# Editing a nanobody against a Flavobacterium TonB domain

The target is a TonB C-terminal domain-containing protein from Flavobacterium.

Target sequence: MKNIVLLSFLFLFQIGSAQEQTSIPVEDVFEVDAVDYPPSFPGGIDNFYMFFDTNFKKPNVPQLLGKIFVSFIVEVDGSISDIKTLKDVGFGSGLEAERVMQLSPKWNAGTKNGKRVRVLYTIPIPIQTK

Starting nanobody, numbered sequentially along the chain: QVQLVESGGRLVQTGGSLRLSCAASGDISNIYLMGWFRQAPGKEREFVAAISWDDGNPYYADSVAGRFTISRDNAKNTVALQMNSLKPEDTAIYYCAAFTARDGGGLRNYWGQGTQVTVSS

A model of the two together, with the target as the first chain:
Amino acid sequence: MKNIVLLSFLFLFQIGSAQEQTSIPVEDVFEVDAVDYPPSFPGGIDNFYMFFDTNFKKPNVPQLLGKIFVSFIVEVDGSISDIKTLKDVGFGSGLEAERVMQLSPKWNAGTKNGKRVRVLYTIPIPIQTK
Amino acid sequence: QVQLVESGGRLVQTGGSLRLSCAASGDISNIYLMGWFRQAPGKEREFVAAISWDDGNPYYADSVAGRFTISRDNAKNTVALQMNSLKPEDTAIYYCAAFTARDGGGLRNYWGQGTQVTVSS
Repeated sequence: MKNIVLLSFLFLFQIGSAQEQTSIPVEDVFEVDAVDYPPSFPGGIDNFYMFFDTNFKKPNVPQLLGKIFVSFIVEVDGSISDIKTLKDVGFGSGLEAERVMQLSPKWNAGTKNGKRVRVLYTIPIPIQTK
Repeated sequence: QVQLVESGGRLVQTGGSLRLSCAASGDISNIYLMGWFRQAPGKEREFVAAISWDDGNPYYADSVAGRFTISRDNAKNTVALQMNSLKPEDTAIYYCAAFTARDGGGLRNYWGQGTQVTVSS
């Protein structure tokens, strides 16, 4: 509830002039530690990295070493939305990582109190070229 | 647990400069990335800048590239955001963020309380 509460206080909640939740399009997005069961790639994180490695076109640049950081929302249906690069390794690697994330199969959605919820997920992706 | 404390937000005029600071404390040994996000009234939180803990290289949103500089002070576990050539569209609450390792993959996110930056015409 930590970062979700912050979003709610900024958009949906004013003390003293309380603003009621709308019934649609603005749903809370939970941080990964605020849910009971975090979202997961089918078969687990190793399968995610295999999926990513299979689809990612590495830059044609020797001796590149670093991490791409990508954030996205895992939706209640397991689809991926709001894909953003928080850091890349240059050479268009962030845009390529976003393209690969759009190819993702559906994830298992996160759950809180027995219900599927939207979760903000950030993942580091090691990149190395020779 | 990581605690983040922002400072430096205030009112400035268009074209002005401002420096934000964020101090990290607590269990900070496994930070991968620190950065800044911002949220303007009625808008969703958006990425501003980040700096990687392993290589020290920064990354910027297109809207701030060339105007903002993120830096890290290793001795004090502090990140700073130097904001130059400020525009009214930079008006927002600025949040410090830290991303730490977690078991099972992915990163754990921590947020500061936010610091208000207001850029007047």

All structures and binding changes here are computed predictions, not measurements.

1. With Gly105→Pro in CDR3, the binder is predicted to bind more strongly. The glycine makes a backbone hydrogen bond to the target's Tyr121. Proline keeps that bond and also lays its ring against the target's Ile45, a hydrophobic side chain on a helix. The added nonpolar contact probably helps, and proline may also stiffen the loop in a useful shape. This mutant becomes the template, the best design so far and the base for the next edit.

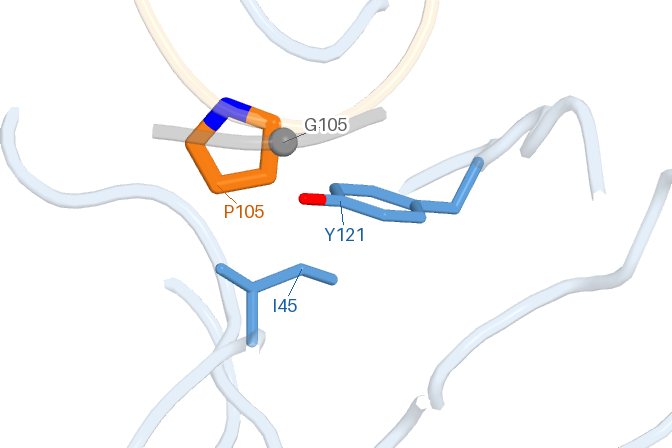
Gly105→Pro beside the target's Ile45 and Tyr121, with the old side chain in gray, the new one in orange and target residues in blue. The close-ups each come from a single predicted structure, whose polar contacts are dashed; the discussion ignores those that don't recur across predictions.

2. Leu33→Phe, in CDR1, is likely a major setback. In the template, the leucine nestles against the target's Phe69, Leu86 and Lys87, all on β-strands. With phenylalanine there, no reliable binding arrangement emerges, so there are no new contacts to read. Both residues are hydrophobic, which suggests the trouble is the size or flat shape of the ring. Leu33 stays.

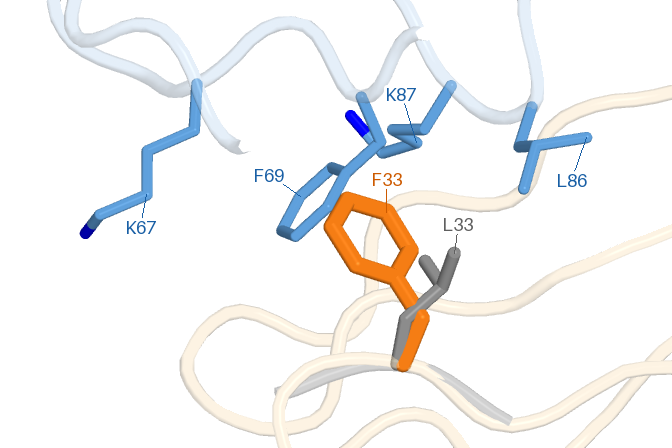
Leu33→Phe, laid onto the template's pose, with the target's Lys67, Phe69, Leu86 and Lys87.

3. Here's my read on Asn109→Phe in CDR3: probably a large loss in predicted affinity. The asparagine rests against the target's Glu31 and hydrogen-bonds to it, while the mutant cannot be placed on the target with confidence. Phenylalanine has no side-chain donor to offer a carboxylate, and it needs much more room. Either could be the problem, and the template keeps Asn109.

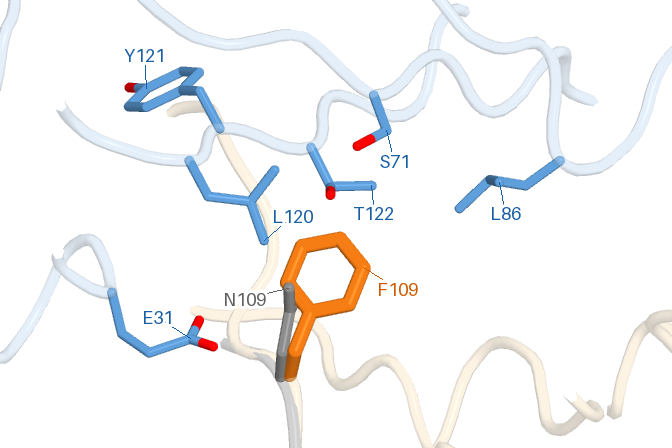
Asn109→Phe, laid onto the template's pose, with target residues including Glu31, Leu120, Tyr121 and Thr122.

4. The Leu33→Tyr mutant comes out as sharply affinity-lowering in the prediction. As with phenylalanine, leucine's fit against the target's Phe69, Leu86 and Lys87 gives way to a complex too uncertain to interpret. Adding a hydroxyl to the ring rescues nothing, as one would expect if the space is too tight for an aromatic side chain. The edit is dropped.

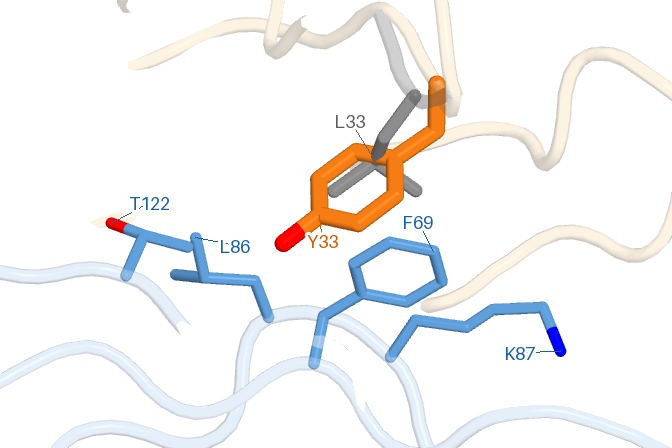
Leu33→Tyr, laid onto the template's pose, with the target's Phe69, Leu86, Lys87 and Thr122.

5. Predicted affinity after Gly106→Phe stands far below that of the template. This CDR3 glycine only grazes the target strand running through Tyr121, Thr122 and Ile123, and the mutant finds no convincing way to dock. Light contact does not necessarily mean a large empty pocket. The loop probably runs too close to the strand to admit a phenyl ring, so the template is unchanged.

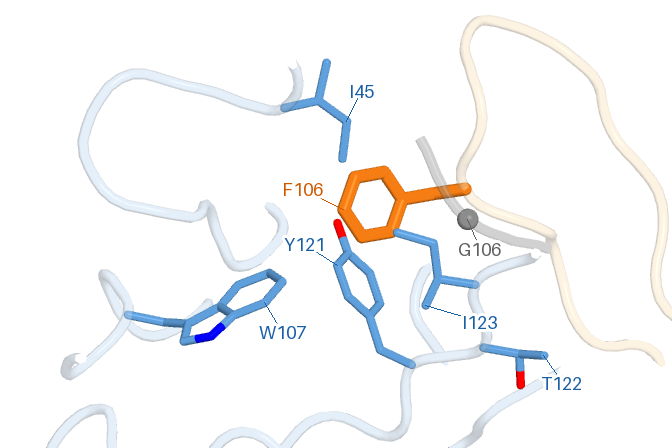
Gly106→Phe with the target's Ile45, Trp107, Tyr121, Thr122 and Ile123.

6. The Tyr32→Glu mutant is expected to bind more tightly than the template. The CDR1 tyrosine lies against the target's Phe69 and Pro124. Glutamate gives up Pro124, still touches Phe69 and forms a salt bridge with the target's Lys67. Meanwhile the binder's Asp54 loses its own bridge to Lys67, so the lysine effectively changes partners. The gain suggests that position 32 is the better place from which to meet that positive charge. Glu32 joins Pro105 in the template.

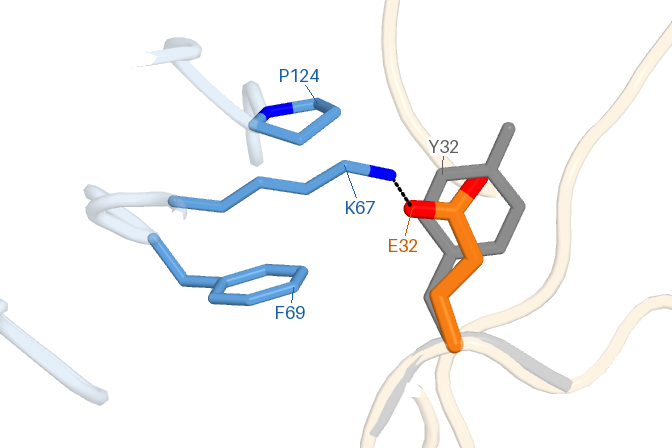
Tyr32→Glu, with the old binder laid onto the new pose, beside the target's Lys67, Phe69 and Pro124.

7. Bearing Thr100→Ala, the binder has about the same predicted strength. Neither residue makes a lasting contact with the target from this CDR3 position. Removing threonine's hydroxyl and methyl groups therefore takes nothing obvious from the interface, and the loop seems to manage without them. With no gain to carry forward, Thr100 remains.

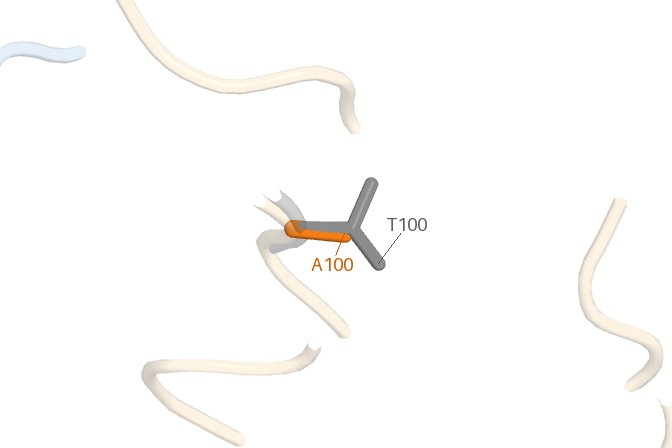
Thr100→Ala, with no target residue close enough to be drawn.

8. Leu107→Ala is likely a step backward. This CDR3 leucine presses against the target's Phe69, Thr122 and Pro124, and its backbone hydrogen-bonds to that of Thr122. Alanine retains only the Pro124 contact, and the binder shifts. Its Asp55 loses a salt bridge to the target's Lys87, and its Tyr59 leaves the target's Thr85 and Asp88. New contacts, including a bridge from the binder's Glu44 to the target's Arg118, do not make up the difference. Leucine appears to anchor the loop and its backbone pairing, and it stays.

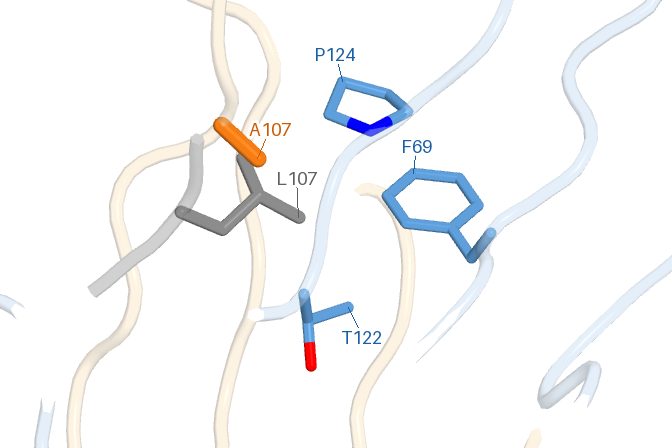
Leu107→Ala with the target's Phe69, Thr122 and Pro124.

9. My read on Ser52→Tyr in CDR2 is a steep drop in predicted affinity. The small serine sits against the target's Lys87. Tyrosine touches both Lys87 and Phe69, but the binder moves and its Asp55 no longer forms a salt bridge with Lys87. The ring probably wedges into a space too small for it, gaining a contact at the expense of the surrounding fit. The template keeps its serine.

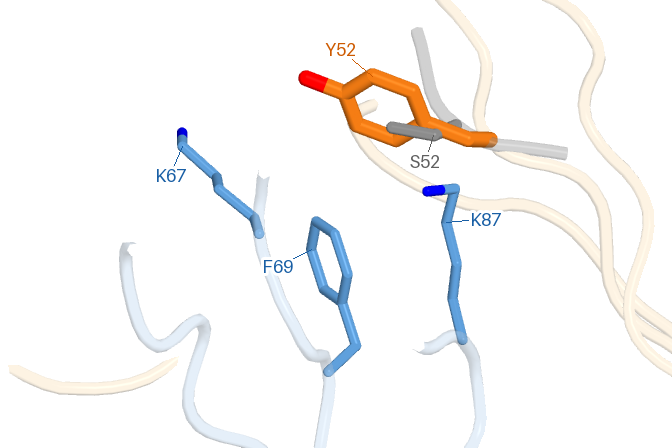
Ser52→Tyr with the target's Lys67, Phe69 and Lys87.

10. The Ser52→Ala mutant is predicted to preserve affinity. Alanine meets the target's Lys87 just as serine does. Taken with the tyrosine result, this suggests that position 52 needs a small side chain and has little use for the serine hydroxyl. Alanine offers no advantage, so it is not adopted.

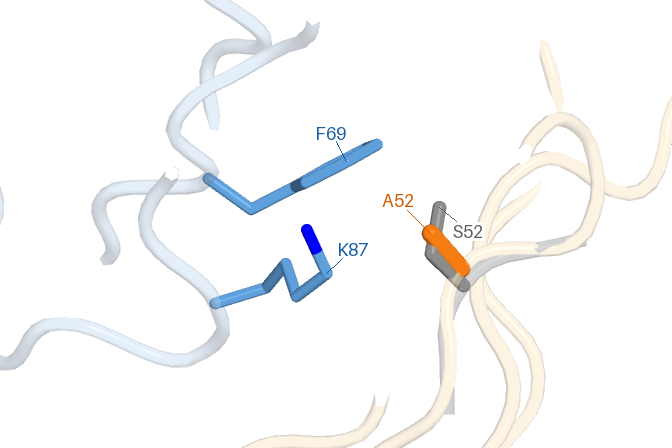
Ser52→Ala with the target's Phe69 and Lys87.

11. Modelled affinity after Tyr59→Phe is about level with that of the template. The CDR2 tyrosine lies along the target's Thr85, Leu86, Lys87 and Asp88, where a strand runs into a loop. Phenylalanine covers the same stretch. The ring seems to do the work, with the hydroxyl adding little, and the template retains Tyr59.

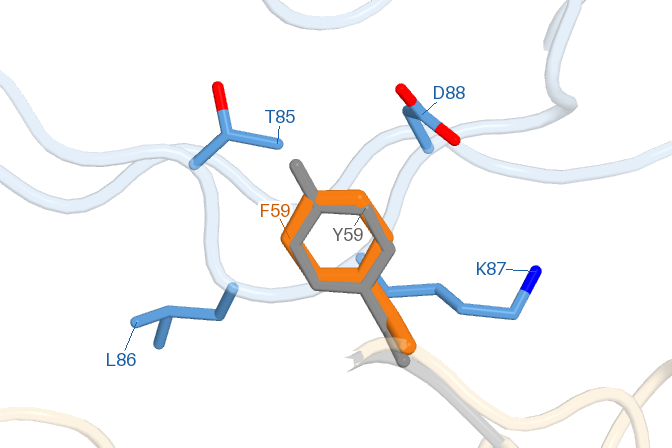
Tyr59→Phe with the target's Thr85, Leu86, Lys87 and Asp88.

12. The Tyr59→Arg mutant should, by prediction, bind less tightly than the template. Arginine still runs along the target's Thr85, Leu86 and Lys87, and it adds a hydrogen bond to the Thr85 backbone and a salt bridge with Asp88. That looks attractive, so the contacts alone do not explain the loss. Possibly a rigid aromatic face suits this surface better than a flexible, charged chain that must shed water to bind. Tyr59 stays.

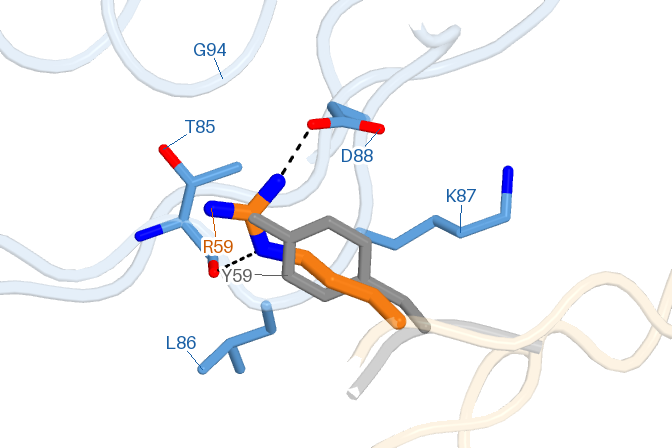
Tyr59→Arg with the target's Thr85, Leu86, Lys87, Asp88 and Gly94.

13. Carrying Arg102→Thr, the binder is predicted to hold the target less strongly. This CDR3 arginine reaches a short target helix, leaning on Val32 and forming a salt bridge with Asp33. Threonine is short and neutral, and it keeps no stable contact with the target. Reach and positive charge disappear together, so either or both may account for the loss. Arg102 is retained.

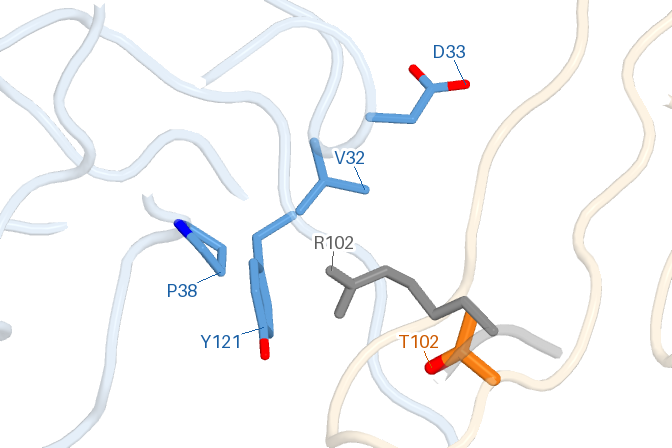
Arg102→Thr with the target's Val32, Asp33, Pro38 and Tyr121.

14. Leu33→Arg is likely a serious setback. Leucine's contacts with the target's Phe69, Leu86 and Lys87 are again replaced by a complex with no trustworthy geometry. Arginine would bring a positive charge into a largely nonpolar spot next to a lysine. Charge cannot explain the aromatic mutants, though, and the simplest shared inference is that all three replacements are too big. The template keeps Leu33.

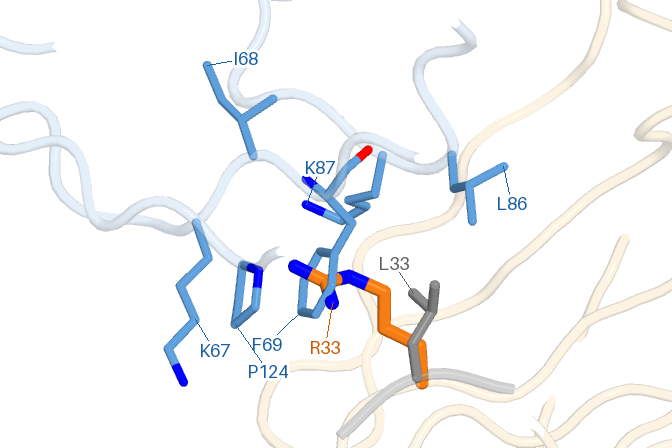
Leu33→Arg, laid onto the template's pose, with target residues including Lys67, Phe69, Leu86 and Lys87.

15. Here's my read on Gly106→Ala: probably a gain in predicted affinity. Where glycine only skims the target's Tyr121 to Ile123, alanine settles against the target's Val32 and Tyr121. The binder shifts, bringing its Ser52 into contact with the target's Phe69, while its Pro105 loses the backbone hydrogen bond to Tyr121. A methyl group seems to fill a small gap that could not take phenylalanine, and it may also make the loop less floppy. This edit is carried forward.

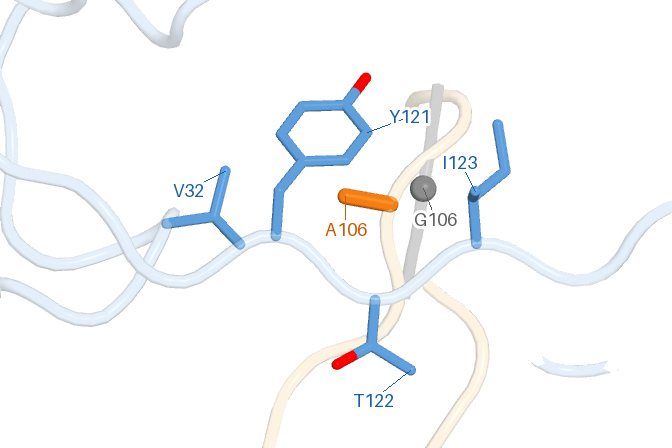
Gly106→Ala with the target's Val32, Tyr121, Thr122 and Ile123.

The best design overall is Tyr32→Glu/Gly105→Pro/Gly106→Ala. It is predicted to bind far better than the starting nanobody, and its interface is modelled with confidence.

Final sequence: QVQLVESGGRLVQTGGSLRLSCAASGDISNIELMGWFRQAPGKEREFVAAISWDDGNPYYADSVAGRFTISRDNAKNTVALQMNSLKPEDTAIYYCAAFTARDGPALRNYWGQGTQVTVSS

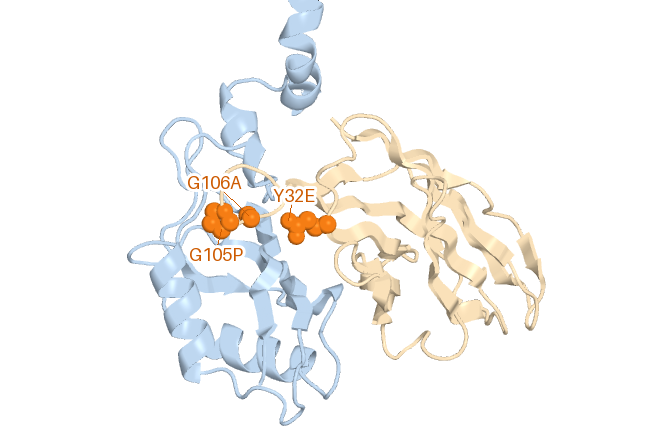
The whole final complex, with the target in pale blue, the binder in pale orange and the side chains that differ from the start as orange spheres.

So what does this target want from a binder? The predictions favor a close hydrophobic fit over the target's Phe69, Leu86 and Pro124, supplied by leucines at binder positions 33 and 107, with the latter also pairing its backbone with the target's Thr122. The binder's Phe37, Phe47 and Phe99 also meet Leu86, though they were not varied. Position 59 does best with an aromatic ring, either tyrosine or phenylalanine. In CDR3, compact nonpolar residues are favored: proline at 105 against the target's Ile45, and alanine at 106 against its Val32 and Tyr121.

Around that core, the predictions favor matched charges, with the binder's Glu32 facing the target's Lys67 and its Arg102 reaching the target's Asp33. The untested Asp55 and Arg108 add bridges to the target's Lys87 and Asp33, respectively. Position 52 should stay small, and asparagine is preferred to phenylalanine at 109, beside the target's Glu31.

The main thing to avoid is excess bulk: the aromatic rings tried at binder positions 33, 52, 106 and 109, and arginine at 33, all bring large predicted losses. Shortening Leu107 or Arg102 is also disfavored, as is trading the ring at 59 for arginine, even with a salt bridge in return.